# Mutating a minibinder against a cytochrome c5 family protein

A proline sits partway along an extended loop of the target, a cytochrome c5 family protein from Sedimenticola sp. Its rigid, nonpolar ring is a landmark in a site made of loops and neighboring helices. An 81-residue minibinder meets this surface with its second and third helices.

Target sequence: MKKTIIALAAAGMVVFGMNAQARSGEDIYKTVCKNCHDAPMAAGVMAPEIGNKEQWAPRIAKGKDALYDVALHGSKVNPAMVARGTCADCSDDELKAAVDYMIDKSK

Starting binder: GLDPDDPEIRRLMREYERLMRWIRRHAPERARNTERRTRDAYEAGEMTPQMFRGVVFVLRLLVRPIRRLRRARGEPPDDDQ

Folding the sequences together gives this model.
């Protein structure tokens, strides 16, 4: 029961095993996004600061798909929020996970 | 808008051009949206000094991880000095 059922889950990870090495949204935030989305630089680059419910509420109200689109393709309002941020090697799922992390900390 | 006679703005424009030229050459897929959106904001008179400082700052931050990725892939050293 333990290993055979976990082995099916592990076989699922082998089939989708590319996810075993995916960095968490928290790790992506802390190594990439924090440079612009944490105090004090957030104010300087006009980025919404993580944990600031007032700044994040209208953005969250647009929905997760809109926030994912900004992370993947950049902001039409603030050119400093460049497509894919300052991450050269993030996957789309890693960028979305970083967005989810920032939402969870800021709602 | 930006004042082209302001020494800070002239310095930022030179740095922006240097960084954008490097990124266009070595990671053109990363330059495309930013260059167009920066130009659109500038031509519309919507670019403020704070916004432009932010653009240059972010482009500086982007160069290092691109260099790391290029080295990891065995690409030749950049020639943009």

All structures here are computer models, and all binding effects are predicted from them rather than measured. Each design is made from, and compared with, the best one so far, called the baseline. Mutations always refer to the binder.

## Design 1: L62Q

L62, in helix 3, rests against target T86. Replacing it with glutamine leaves predicted affinity about the same, and the starting binder remains the baseline. Q62 still meets T86, suggesting that this partly polar threonine accepts either a hydrocarbon or a neutral amide beside it.

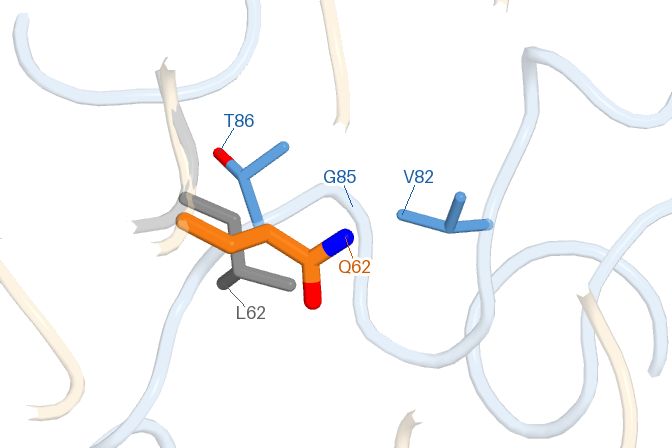
L62Q near target V82, G85 and T86, with the old side chain in gray, the new one in orange and target residues in blue. In every panel, a dashed line is a polar contact in that particular model; the text counts only contacts that most of the models share.

## Design 2: V58I

V58 of helix 3 nestles against target A80 and V82, and isoleucine enlarges it by one carbon. Predicted affinity falls sharply. The model cannot place the binder reliably, perhaps because the space between these nonpolar residues fits valine closely.

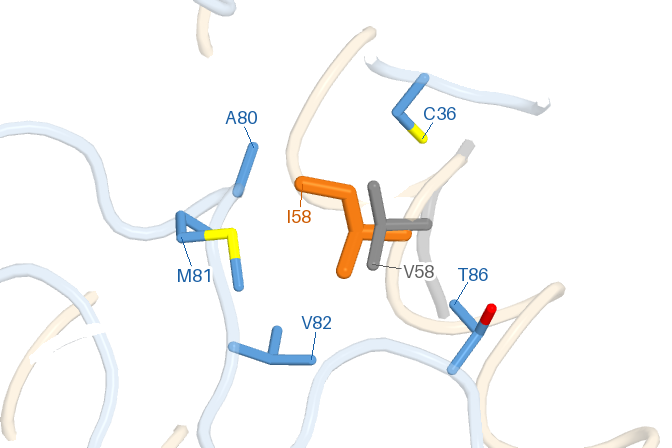
V58I laid onto the baseline's pose, near target A80, M81 and V82.

## Design 3: R30K and L61F

R30, in helix 2, hydrogen-bonds to the target backbone at A83, G85 and C87, while L61, in helix 3, lies against target N35 and T86. With lysine and phenylalanine in their places, the design is far less likely to bind, by the model. No dependable complex emerges. Lysine lacks arginine's spread of hydrogen-bond donors and phenylalanine adds a rigid ring, so either could be responsible.

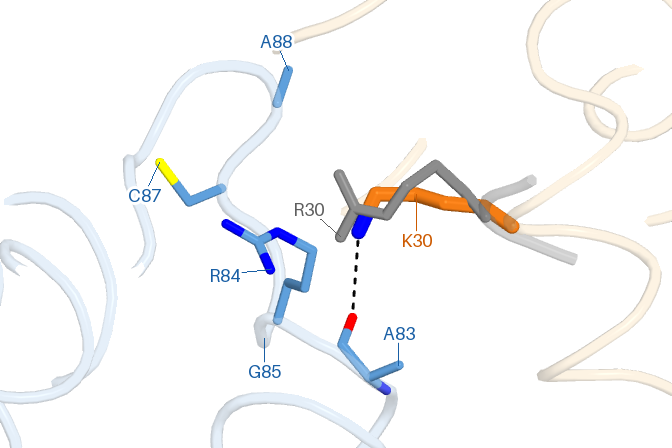
R30K beside the target loop from A83 to A88.

## Design 4: Q50M and L61K

Methionine replaces helix 3 residue Q50, which hydrogen-bonds to the backbone of target A43 and G44 and touches M46. Lysine replaces L61, the neighbor of target N35 and T86. Predicted affinity falls steeply, and the binder's position becomes uncertain. Losing the amide or partly burying a charge could each be costly.

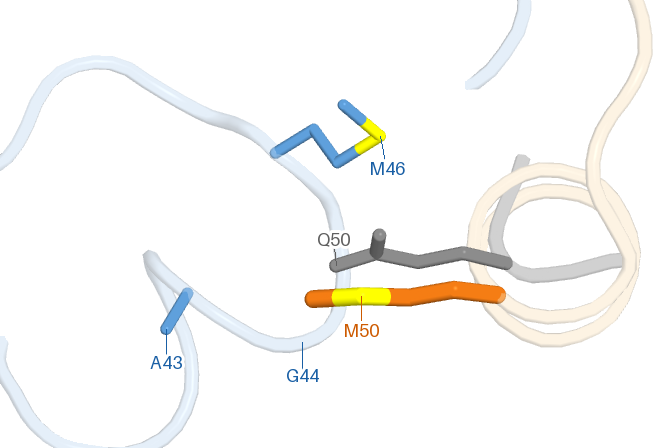
Q50M with target A43, G44 and M46.

## Design 5: L62K and I66L

L62, against target T86, becomes lysine, and I66, which only grazes target A88 from helix 3, becomes leucine. By the model, binding is much less likely. Without a trustworthy pose, the effect of the new charge cannot be told from that of the altered branching.

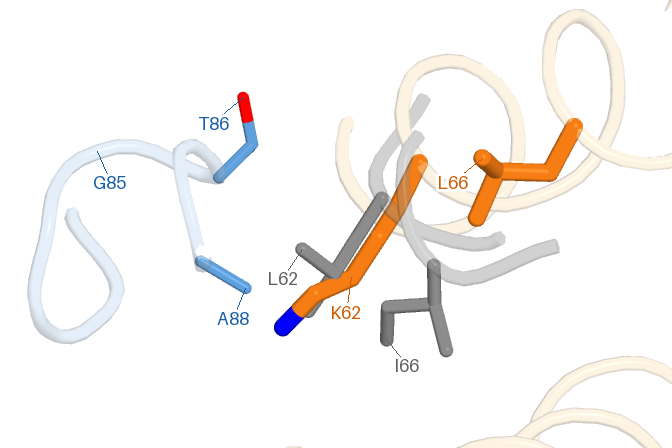
L62K and I66L near target G85, T86 and A88.

## Design 6: Q50P

Proline takes the place of Q50, the partner of target A43, G44 and M46. The result is a large fall in predicted affinity, with no well-defined docking. Proline's side chain cannot donate a hydrogen bond to the target backbone, and it may also disturb the binder's helix.

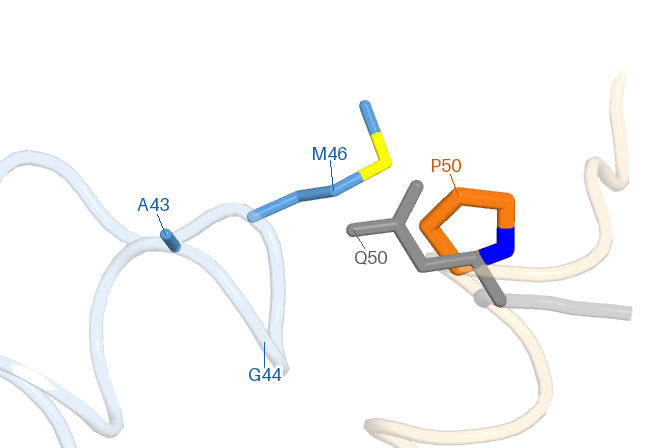
Q50P beside target A43, G44 and M46.

## Design 7: N33Q

N33, in helix 2, hydrogen-bonds to the backbone of target H73. Glutamine carries the same amide one carbon farther out. Predicted affinity falls. Q33 loses the bond and leans on target A83 instead, so the added length probably moves the amide out of register.

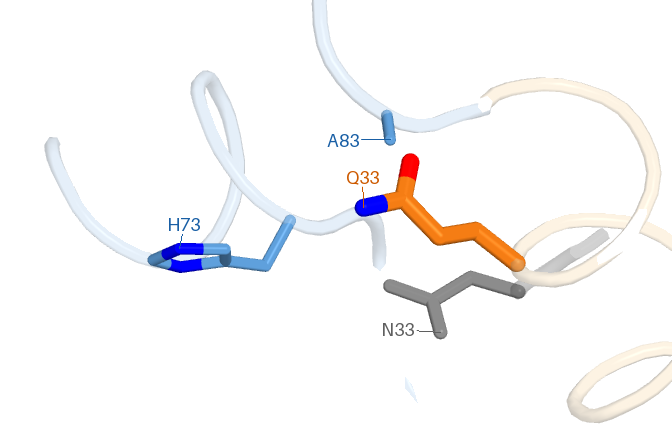
N33Q with target H73 and A83.

## Design 8: P65L

P65, in helix 3, lightly brushes target T86 and A88. Leucine here makes the design far less likely to bind, by the model, and no reliable pose is found. The proline's faint contacts do not explain so large an effect.

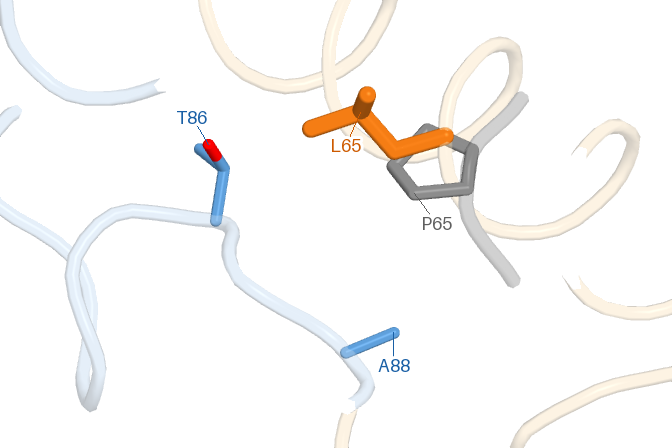
P65L near target T86 and A88.

## Design 9: R30Y and I66L

Tyrosine replaces R30, which bonds to the backbone of target A83, G85 and C87, and leucine replaces I66 at the edge of target A88. Predicted affinity falls a long way. Y30 keeps only the bond to A83, while L66 still just skims A88. Binder L61 and L69 also lose their hold on target T86 and A88, respectively. A hydroxyl is plausibly a poor substitute for arginine's guanidinium group, although I66L may contribute.

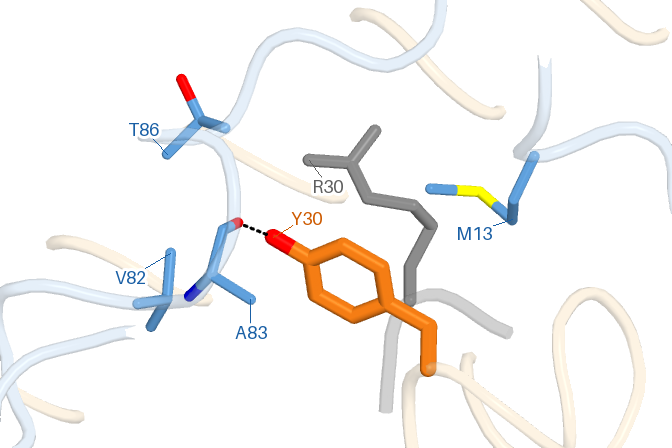
R30Y near target V82, A83 and T86, with the old binder laid onto the new pose.

## Design 10: M51I

M51, in helix 3, lies against the target's loop proline, P79. With isoleucine there, predicted affinity rises, and M51I enters the baseline. I51 keeps the proline contact, and binder A41 of helix 2 now joins it. A compact, less flexible side chain may let both helices settle around the ring.

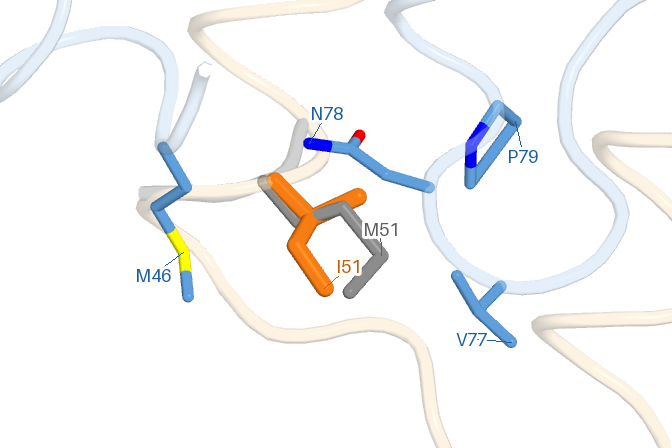
M51I with target M46, V77, N78 and P79.

## Design 11: R37S and V55N

In the baseline, R37 of helix 2 hydrogen-bonds to the backbone of target H73 and lies along K76, while V55 of helix 3 covers target P79 and A80. Changing them to serine and asparagine makes binding much less likely, by the model. No convincing pose remains. Serine is probably too short to reach the loop, and asparagine brings a polar group to a nonpolar patch.

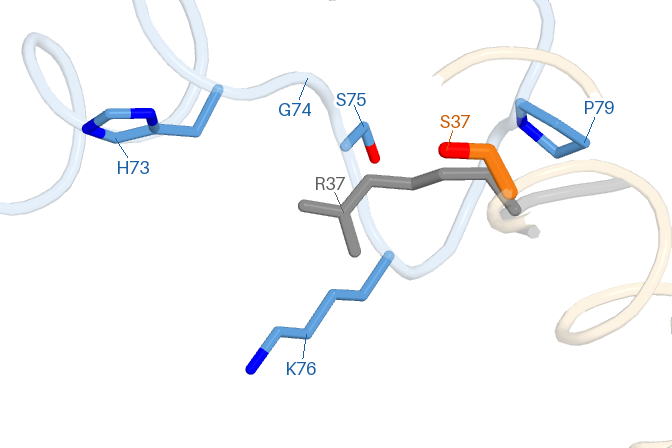
R37S laid onto the baseline's pose, beside target H73 to K76 and P79.

## Design 12: N33K and F57D

N33, bonded to the backbone of target H73, becomes lysine. F57, whose ring extends from helix 3 to target C36, M41 and V45, becomes aspartate. Predicted affinity falls heavily, and the model settles on no clear arrangement. A carboxylate on that hydrophobic surface is a likely cause, though N33K may add to the loss.

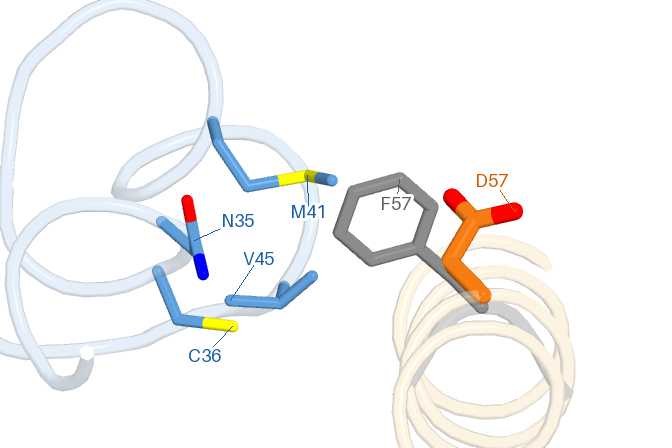
F57D among target N35, C36, M41 and V45.

## Design 13: V58A and P65V

Alanine replaces V58 against target A80 and V82, and valine replaces P65 on the fringe of target T86 and A88. By the model, this design is far less likely to bind. A58 scarcely reaches the target, and V65 stays marginal. Among other shifts, binder F57 loses target V45. Alanine may leave a gap in the interface, but its effect is not isolated.

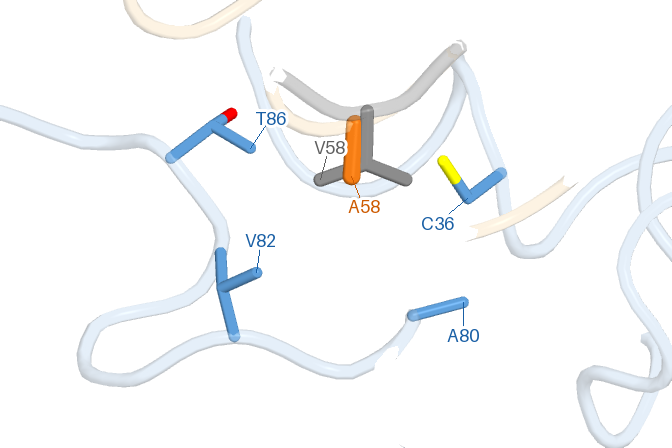
V58A with target C36, A80, V82 and T86.

## Design 14: T34I and P65Q

T34, in helix 2, only grazes target V82 in the baseline, as P65 does target T86 and A88. They become isoleucine and glutamine. Predicted affinity rises, and both mutations are carried forward.

I34 now sits firmly against V82, while Q65 lightly touches target T31, T86 and A88. Binder Q50 regains a backbone bond to target G44 and binder L69 reaches target D89, though binder R37 leaves target K76. Better nonpolar packing on V82 is a reasonable explanation, but the gain belongs to the pair.

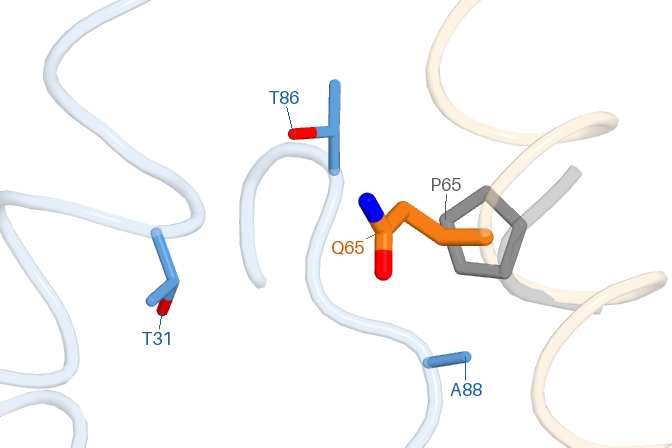
P65Q near target T31, T86 and A88.

## Design 15: V58T and L62Q

V58, against target A80 and V82, becomes the similarly shaped threonine, and L62, against target T86, becomes glutamine. A steep fall in predicted affinity follows. Q62 keeps its contact, but both T58 and binder I34 lose V82, and binder R30 loses its bonds to target A83 and G85. Since L62Q alone made little difference in the starting binder, the hydroxyl at position 58 is the likelier cause.

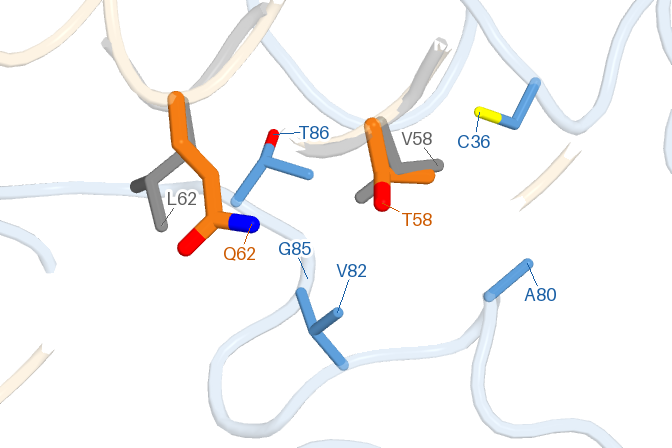
V58T and L62Q with target A80, V82 and T86.

## Design 16: A41V and L62Q

Binder A41, touching target P79, grows to valine, while L62, beside target T86, becomes glutamine. The design is more likely to bind, by the model, and becomes the baseline.

V41 stays on the proline, and Q62 adds a hydrogen bond to the T86 backbone while still resting on that residue. Binder Q65 closes on T86, and binder R37 returns to target K76. In exchange, binder M47 leaves P79, and binder R30 gives up its bonds to target A83 and G85 and approaches the like-charged R84. Fuller coverage of the proline and the new bond may both help.

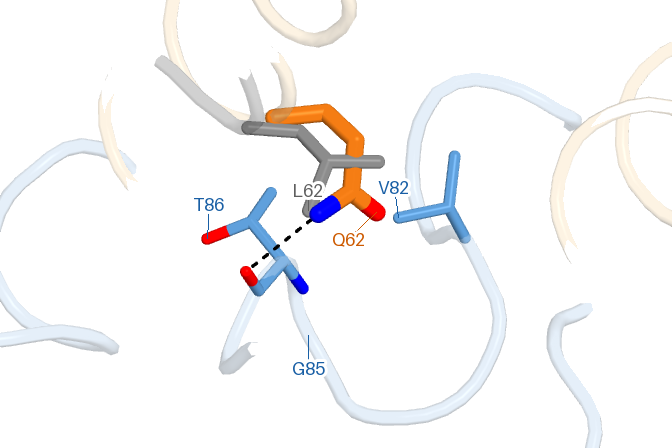
L62Q beside target V82, G85 and T86.

## Design 17: Q50W

Q50 now bonds to the backbone of target A43 and touches M46. When it becomes tryptophan, predicted affinity falls sharply. W50 keeps the M46 contact but not the bond, and binder R30 gains packing against target A88. The bulky indole apparently cannot position a donor as glutamine does.

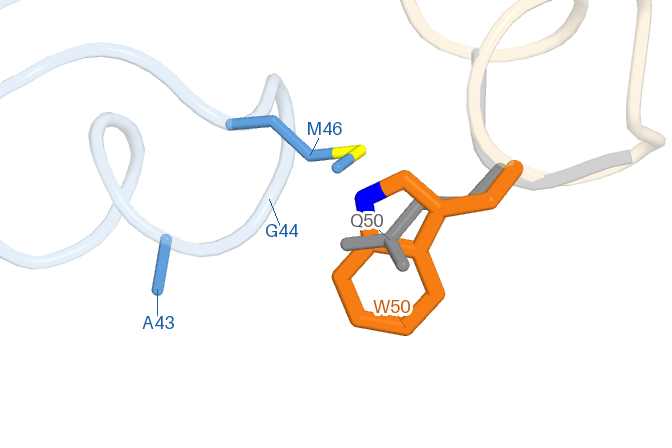
Q50W with target A43, G44 and M46.

## Design 18: I34D and Q50L

Aspartate replaces I34 on target V82, and leucine replaces Q50 at target A43 and M46. Binding becomes less likely, by the model. D34 hardly meets V82, and L50 touches M46 without bonding to A43. Binder R37 trades its backbone bond at target H73 for bonds at S75 and P79, while binder F57 loses target C36. Each mutation plausibly mismatches its surroundings, with a charge facing a valine and a hydrocarbon facing polar backbone.

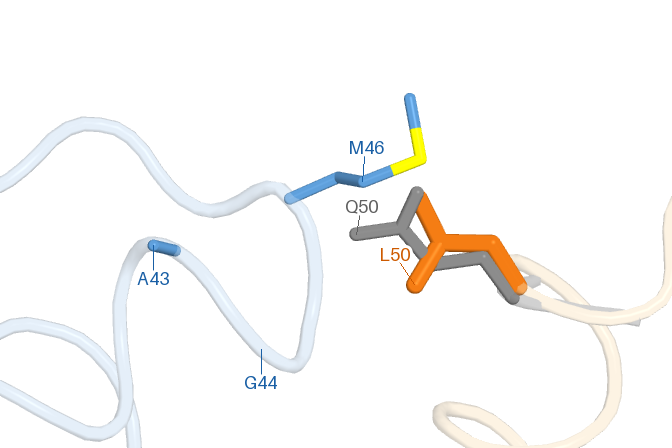
Q50L near target A43, G44 and M46.

## Design 19: R37M and L61Y

R37, which bonds to target H73 and lies along K76, becomes methionine. L61, against target N35 and T86, becomes tyrosine. Predicted affinity falls greatly. M37 rests on target G74 and S75 without a hydrogen bond. Y61 keeps leucine's contacts, adds target V32 and bonds to the backbone of T31, but binder I34 loses target V82. The new contacts seemingly fail to offset those lost along the loop.

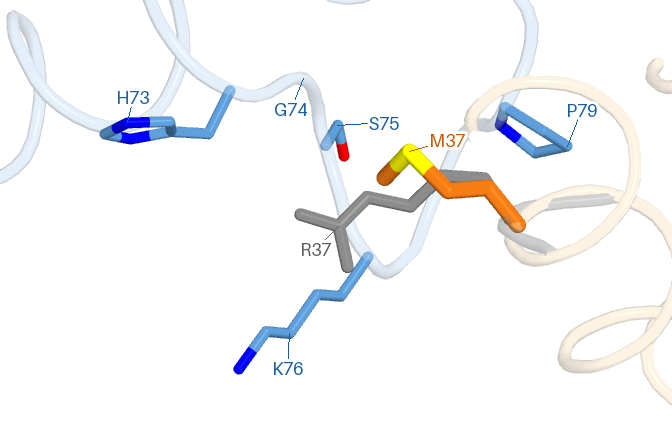
R37M beside target H73 to K76 and P79.

## The resulting binder

Design 16 is the best overall. It carries T34I, A41V, M51I, L62Q and P65Q, its modelled interface is confident, and its predicted affinity is far above that of the starting binder.

Final binder: GLDPDDPEIRRLMREYERLMRWIRRHAPERARNIERRTRDVYEAGEMTPQIFRGVVFVLRLQVRQIRRLRRARGEPPDDDQ

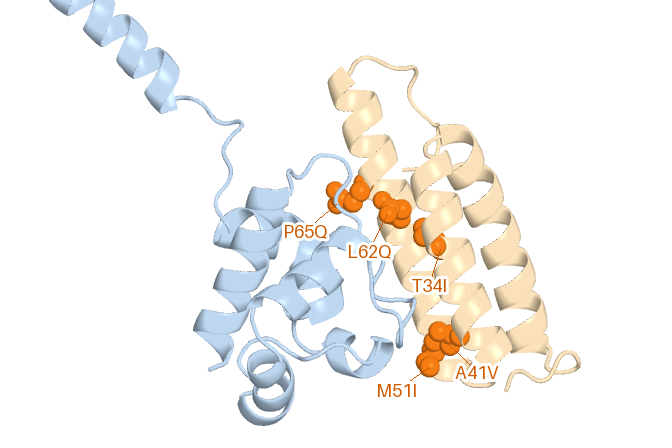
The final complex, with the target in pale blue, the binder in pale orange and side chains that differ from the start as orange spheres.

## What this target wants from a binder

The predictions favor branched, nonpolar side chains along the target loop from P79 to V82. Binder V41, I51 and V55 surround the proline, while I34 and V58 meet target V82. Position 58 looks especially exacting, since every design with a larger, smaller or more polar residue there fares much worse. Nearby, the favored binder keeps aromatic F57 on target C36, M41 and V45, and L61 on target N35 and T86.

Around this core, the predictions favor long hydrogen-bond donors aimed at the target backbone. Binder R30 reaches target C87 and A88, and binder R37, Q50 and Q62 reach target H73, A43 and T86, respectively. Binder Q65 and L69 extend the packing to target T86, A88 and D89.

By the model, changes to avoid include removing the amide at binder position 50, lengthening N33 and placing leucine at 65. Replacing either interface arginine, adding charge at 34, 57, 61 or 62, or putting an aromatic ring at 61 also looks unfavorable, although that evidence comes only from paired mutations.